The target is a halobacterial output domain-containing protein from Halalkalicoccus.

Target sequence: MYQGDSNTRRAGAFPQQAVVDDGEYPDLHIEDDLLDSADEITYHKGKRVYRLEYDSEVDTPSVAVVAAIAAMTRTDPMDLDPLHSVIDTSAFDDLFTATDHKRWGRVVFRFSGFEIMASSHGVIEVNPR

Starting binder sequence: MKKEIKAAKREAKLLAGILPPEDAKKFKKVYKELKKAEKEDPEVQEKALKEFRKLLKKYRKKR

In silico complex, binder last:
């Protein structure tokens, strides 16, 4: 569900459109404090993906991906097929960490049946379809 | 100590979902020991934390 802040909820909450917003793609909570820098994943209707924003100076991309998928599948990270089976996690983490803006870009891959995009600016996007 | 064991549990759980199956299995085992130790005396907790740190150090050397 949209976590509205205390401002005047946008006029008419969300515009009623062809978007399915009856709870089919609710915002998700990340359990067990798996990430230090984020605890929610929001559904973005325009791009039709779940979006996780995290602090890449605090959490690694590998941790962010696993936390996101665990939340989406309601599965304990320990019960997932390991992320390393689809991407070199050391290389993945090194690509996006320890630099301000020297390494920029994105990686797209499939994991646990989802298409995932990870960007160098602390964004993970997951296509739920 | 409670804060440290909670953090170690969290990291072990995550690494089990990240690392190759052989290593993931070891972190799953340590996670279970940490979870068990969380309700025990500080001495038992420290023992479980030492096992976690030992495993983490061994893995990082392999890279």
């Amino acid at each position: 569900m949209y976590q509205g802040d205390s401002n005047t909820r946008r006029a008419g909450a969300f515009p009623q459109q062809a978007v399915v917003d009856d709870g089919e793609y609710p915002d998700l909570h990340i359990e067990d404090d798996l990430l230090d820098s984020a605890d929610e994943i929001t559904y973005h209707k325009g791009k039709r993906v779940y979006r996780l924003e995290y602090d890449s100076e605090v959490d690694t991309p590998s941790v962010a991906v696993v936390a996101a998928i665990a939340a989406m599948t309601r599965t304990d990270p320990m019960d997932l097929d390991p992320l390393h089976s689809v991407i070199d996690t050391s290389a993945f983490d090194d690509l996006f960490t320890a630099t301000d803006h020297k390494r920029w870009g994105r990686v797209v891959f499939r994991f646990s049946g989802f298409e995932i995009m990870a960007s160098s600016h602390g964004v993970i996007e997951v296509n739920p379809r | 100590m409670k804060k440290e064991i909670k953090a170690a549990k969290r990291e072990a759980k995550l690494l089990a979902g990240i690392l190759p199956p052989e290593d993931a299995k070891k972190f799953k085992k340590v996670y279970k020991e940490l979870k068990k130790a969380e309700k025990e005396d500080p001495e038992v907790q420290e023992k479980a934390l030492k096992e976690f740190r030992k495993l983490l150090k061994k893995y990082r050397k392999k890279r």

All structures and binding effects described here were computed, not measured.

The first variant, R10Q + A16S + K28Y, altered three contacts of the starting design, the initial reference. R10 formed a salt bridge with target D36 and touched D33 and L34, while A16 and K28 lay against target M78. The swaps were predicted to impair binding severely, and no reliable complex emerged. Losing two positive charges beside an acidic surface may have contributed.

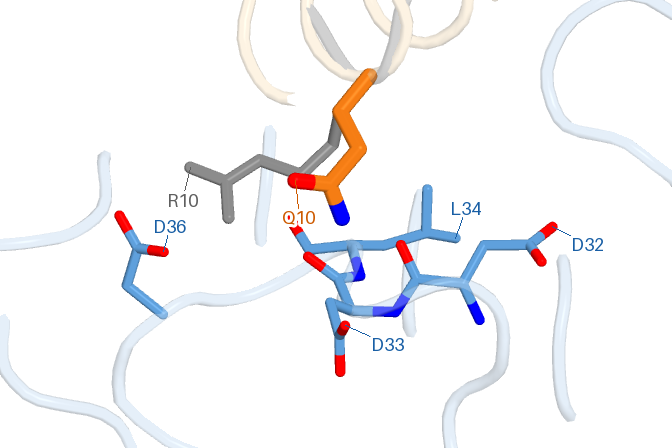
R10Q overlaid on the reference pose near target D33, L34 and D36, with the old side chain gray, the new one orange and target residues blue. Here and below, any dashes link polar atoms that lie close in one sampled model; the text follows the consensus of the predictions, so the two can differ.

In L14V + L19V + K28E, the original L14 rested on target L34 and V63, L19 grazed P82 and H84, and K28 hydrogen-bonded to the M78 backbone. Binding was predicted to be impaired. The binder shifted, V14 and R10 moved onto target P77 and M78, and E28 made no lasting contact. The shorter valine and reversed charge probably anchored the original pose less well.

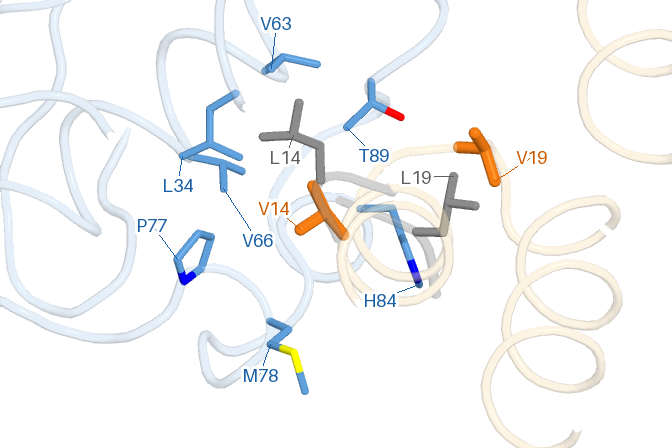
L14V and L19V with target L34, V63, P77, M78 and H84.

R10N + K13N + I18Y replaced R10, the K13 that paired with target D32 and D76, and the I18 nestled among target S62, V63, V66 and T89. A large impairment of binding was predicted, with no dependable pose. Tyrosine may have been too bulky for that site, and neither asparagine could form a salt bridge.

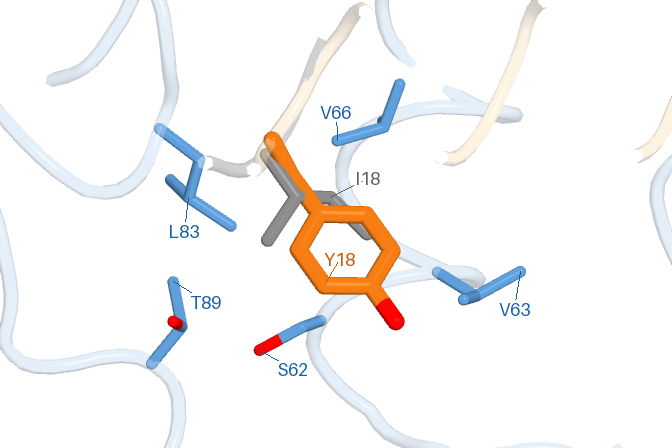
I18Y among target S62, V63, V66 and T89.

I18V + P21K + R63Q changed the same isoleucine and two residues without steady target contacts. This variant was predicted to improve binding and became the reference. V18 kept the isoleucine's partners, including a backbone hydrogen bond with target H84, Q63 hydrogen-bonded to target S90, and K21 stayed free. Valine apparently sufficed to fill the site, although no single swap could be credited.

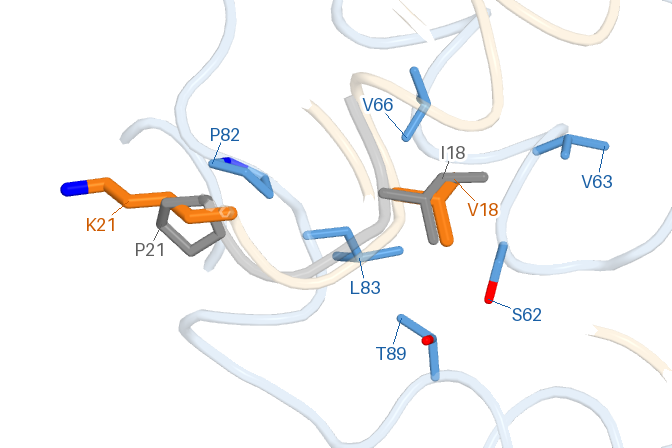
I18V and P21K with target S62, V63, V66, P82 and T89.

G17D + L19I + Q63N involved the glycine whose backbone bonded to target L83, the lightly engaged L19, and the glutamine at target S90. The model predicted sharply impaired binding and could not place the binder reliably. Where two backbones approach so closely, an aspartate side chain probably had little room.

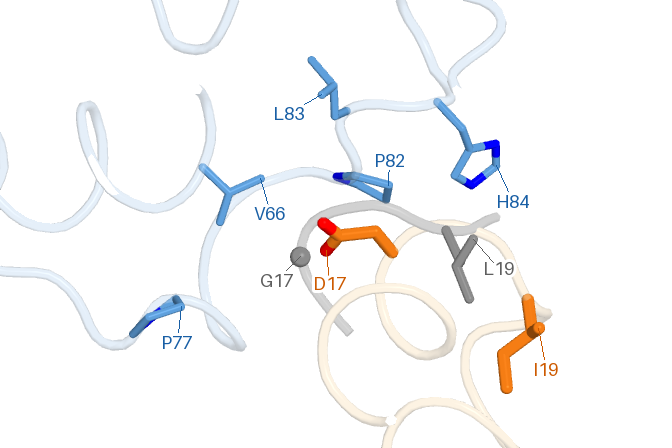
G17D and L19I near target P82, L83 and H84.

K13N + K28H exchanged two lysines that flanked target M78, with K13 also bridging to D32 and D76. These swaps were predicted to impair binding greatly, leaving the pose uncertain. Both replacements were shorter and may have failed to reach their polar partners while covering the methionine.

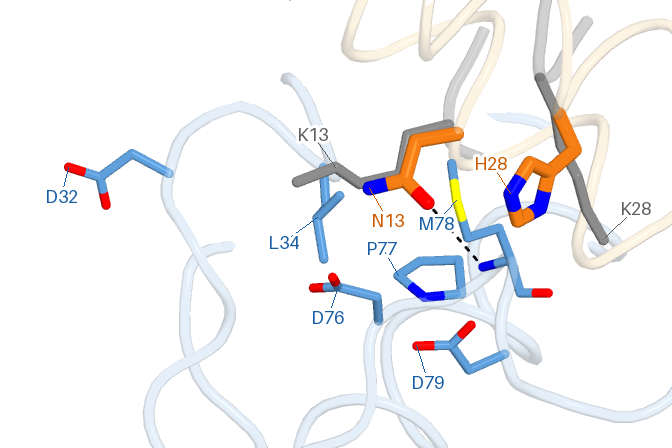
K13N and K28H around target D32, D76 and M78.

Next came R10K + L14F + L19G, at the arginine contacting target D33, L34 and D36, the leucine on L34 and V63, and the loop residue beside H84. Binding was predicted to be badly impaired, and no trustworthy complex formed. Lysine preserved the charge, so the cause may have been arginine's lost hydrogen-bonding geometry, crowding by phenylalanine or a looser loop.

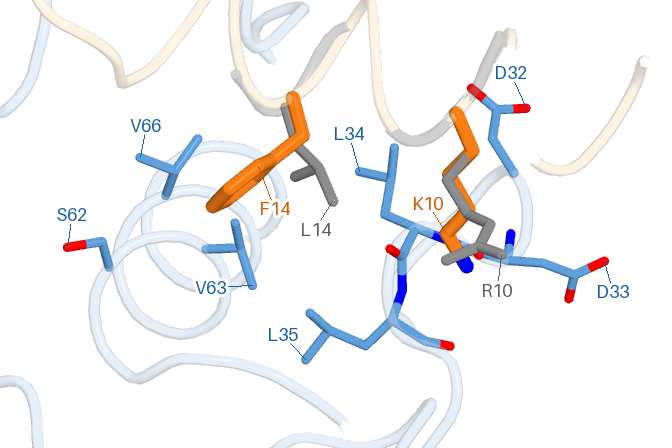
R10K and L14F overlaid on the reference pose near target D33, L34 and V63.

L14K + L19F again replaced the leucine on target L34 and V63 and the one skimming P82 and H84. The pair was predicted to impair binding heavily, with no settled pose. Burying a lysine charge in a hydrophobic patch was the likeliest cost.

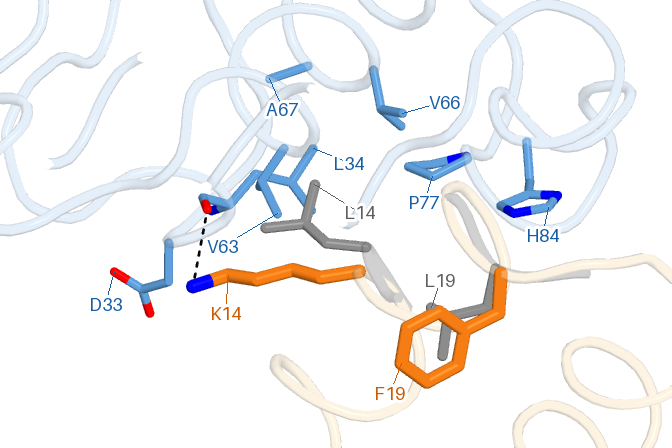
L14K and L19F with target L34, V63, V66 and H84.

In L19P + Y31H + K62S, L19 had only brushed the target, Y31 had leaned on target M78, and K62 had lacked a steady partner. Improved binding was predicted, making this the reference. P19 and H31 kept their predecessors' contacts and L14 gained target V66, while the links from K13 to target D76 and from Q63 to target S90 disappeared. Proline may have steadied the loop, but the contacts did not clearly explain the gain.

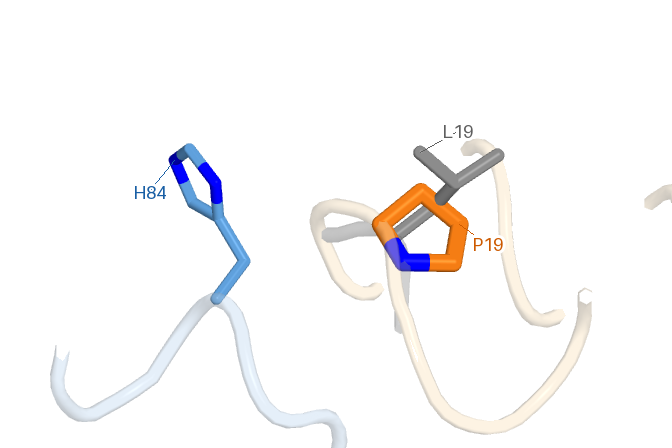
L19P beside target H84.

R10Q + K13A + A24K altered R10, now simply resting on target D33, along with K13, which paired with D32 and covered P77 and M78, and A24, at the edge of P82. The prediction was a severe impairment of binding, without a credible pose. Alanine presumably left much of the surface under K13 uncovered.

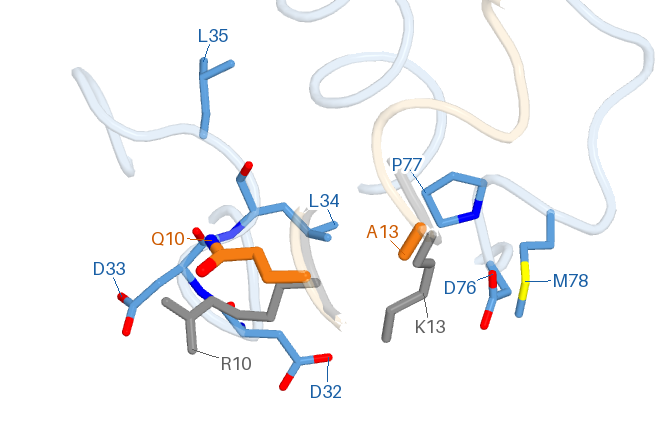
R10Q and K13A overlaid on the reference pose near target D32, D33, P77 and M78.

K21M + A24Y + K28V all lay in the binder's second helix. In this reference K21 formed a salt bridge with target D81, A24 grazed P82, and K28 held M78. The combination was predicted to impair binding markedly and gave no reliable placement. Neither methionine nor valine could supply the lysines' polar bonds, and tyrosine may have crowded target P82.

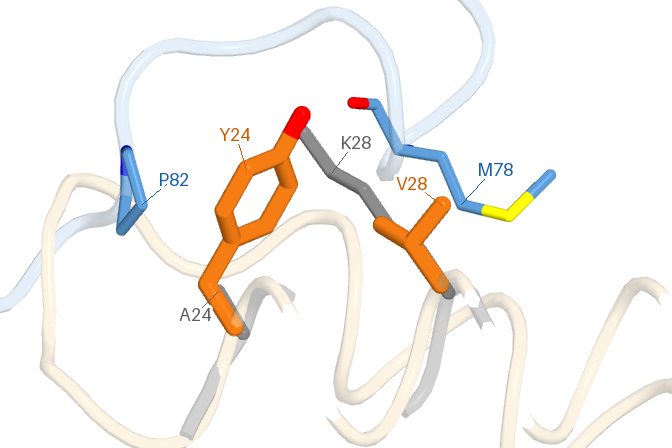
K28V and A24Y overlaid on the reference pose beside target M78 and P82.

I5V + A24S changed an isoleucine with no steady target contact and the alanine bordering target P82. The swaps were predicted to improve binding and were carried into the reference. V5 remained off the interface and S24 still only skimmed P82, so the contacts offered no explanation.

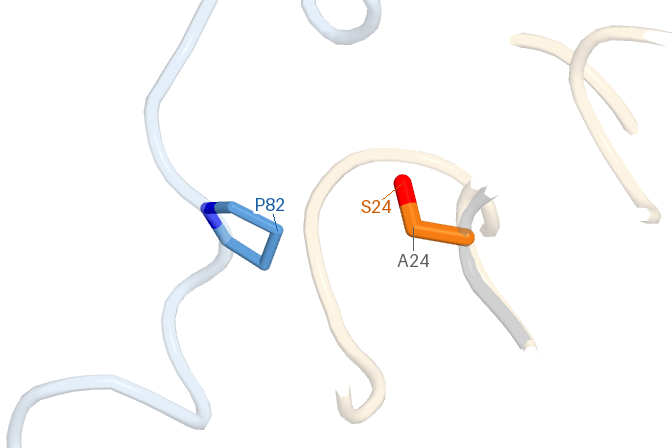
A24S beside target P82.

R10S + K13R + H31R replaced R10 at target D32 and D33, K13, once more bridging D32 and D76, and H31 on M78. Binding was predicted to be strongly impaired, and the pose was unresolved. Serine probably lacked the reach of R10, and two new arginines may have fitted poorly around target M78.

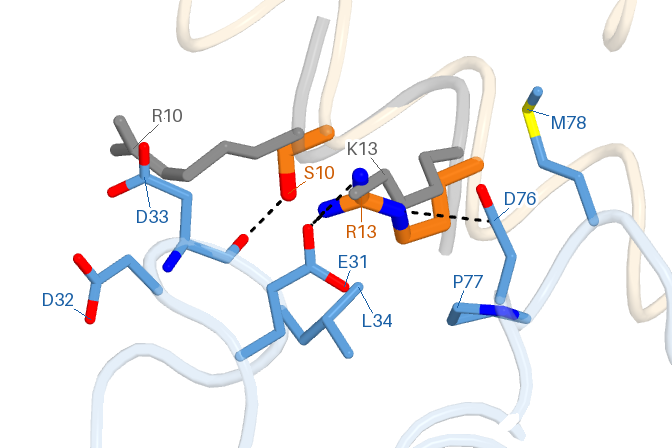
K13R and R10S with target D32, D33, D76 and M78.

K13A + L15I + S24E removed the same lysine and changed two residues that only brushed target V63 and P82, respectively. A large impairment of binding was again predicted, with no dependable complex. Truncating position 13 was a plausible cause, though the added negative charge could also have mattered.

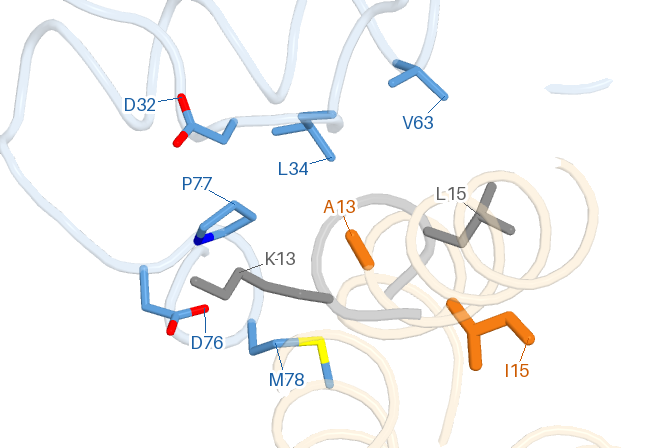
K13A and L15I with target D32, V63, D76 and M78.

In A16R + P20A + K21H, the old residues lay against target M78, against H84 and just within reach of D81, respectively. This variant was predicted to impair binding severely and could not be positioned with confidence. Arginine may have overfilled the space beside M78, while alanine gave up proline's rigidity.

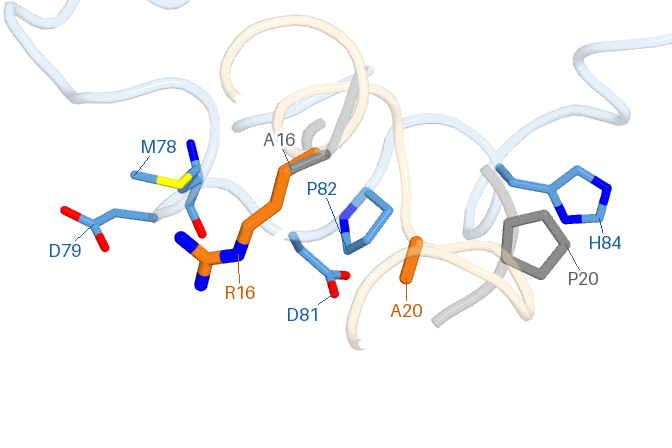
A16R and P20A overlaid on the reference pose near target M78, P82 and H84.

K13Q + P19A + E40K exchanged the lysine spanning target D32, D76, P77 and M78, the proline grazing P82 and H84, and a glutamate away from the interface. The swaps were predicted to improve binding and formed the new reference. Q13 hydrogen-bonded to target D76 and lay across L34, P77 and M78, while R10 regained its bond to the D33 backbone. A19 stayed peripheral and K40 made no steady contact. Position 13 therefore did not require a charge, and a long, slender polar side chain appeared sufficient.

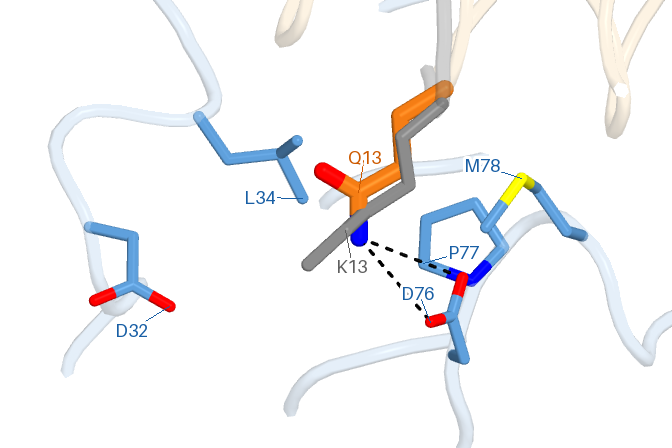
K13Q with target D32, L34, D76, P77 and M78.

V18R + P20A + Q63Y altered the valine among target S62, V63, V66 and T89, the proline on H84 and the glutamine against S90. Binding was predicted to be greatly impaired. R18 hydrogen-bonded to target S62 and T89 and formed a salt bridge with D93, but lost V63 and V66. A20 still touched target H84, Y63 made a backbone hydrogen bond to S90, and R10 lost its bond to D33. The new polar contacts probably could not repay the lost hydrophobic fit.

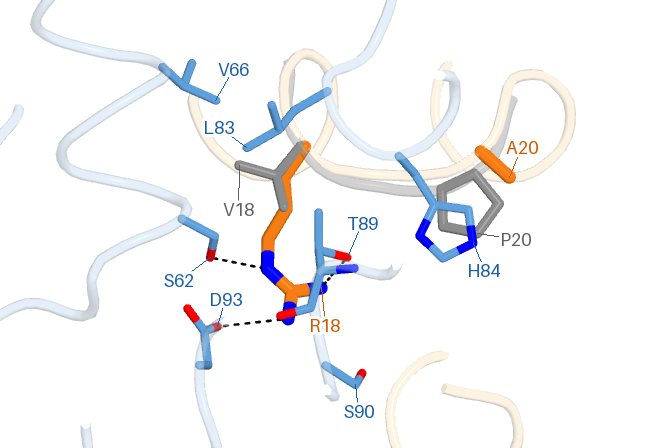
V18R and P20A with target S62, V66, H84, T89 and D93.

A19N + K28T + Q63R changed residues lying near target P82 and H84, on M78 and on S90, respectively. The variant was predicted to impair binding substantially, with no reliable pose. Threonine was probably too short to reproduce the bond from K28 to the M78 backbone.

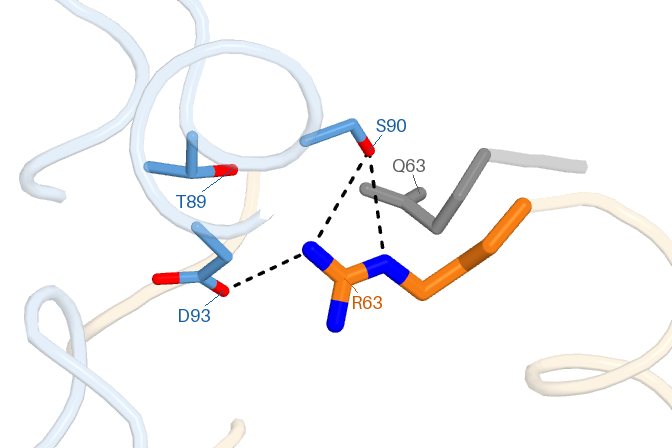
Q63R near target T89, S90 and D93.

The best design was the reference established by K13Q + P19A + E40K, which also carried I5V, I18V, P21K, A24S, Y31H, K62S and R63Q. It had a confidently modelled interface and was predicted to bind far better than the starting design.

Final binder sequence: MKKEVKAAKREAQLLAGVAPKEDSKKFKKVHKELKKAEKKDPEVQEKALKEFRKLLKKYRKSQ

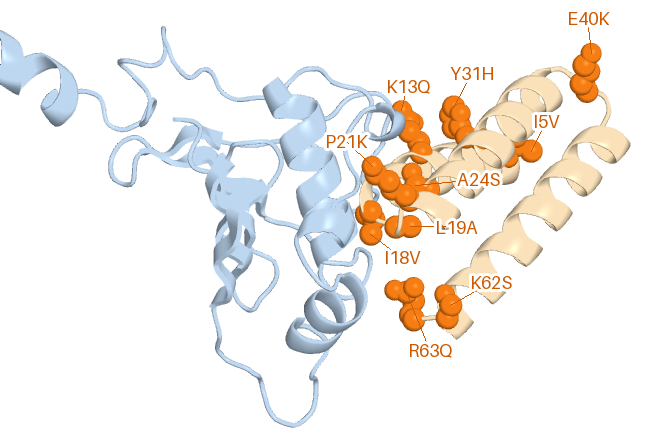
The final complex, with the target pale blue, the binder pale orange and side chains that differ from the start as orange spheres.

The predictions favored a binder whose first helix covered the target's hydrophobic patch with closely fitting aliphatic side chains: leucine at 14 against target L34, V63, V66 and A67, and valine or isoleucine at 18 among target S62, V63, V66 and T89. Glycine at 17 appeared to allow the close approach needed for backbone hydrogen bonds from binder positions 17 and 18 to target L83 and H84, with binder P20 resting on H84.

Around target M78, they favored alanine at 16, glutamine or lysine at 13, lysine at 28 and histidine or tyrosine at 31, with arginine at 10 reaching target D33 and L34. Variants with aromatic or charged residues at 14 or 18, short side chains at 13, or any replacement of R10, A16, G17, P20 or K28 all fared worse. Because swaps were always made together, these preferences remained inferences about the individual positions.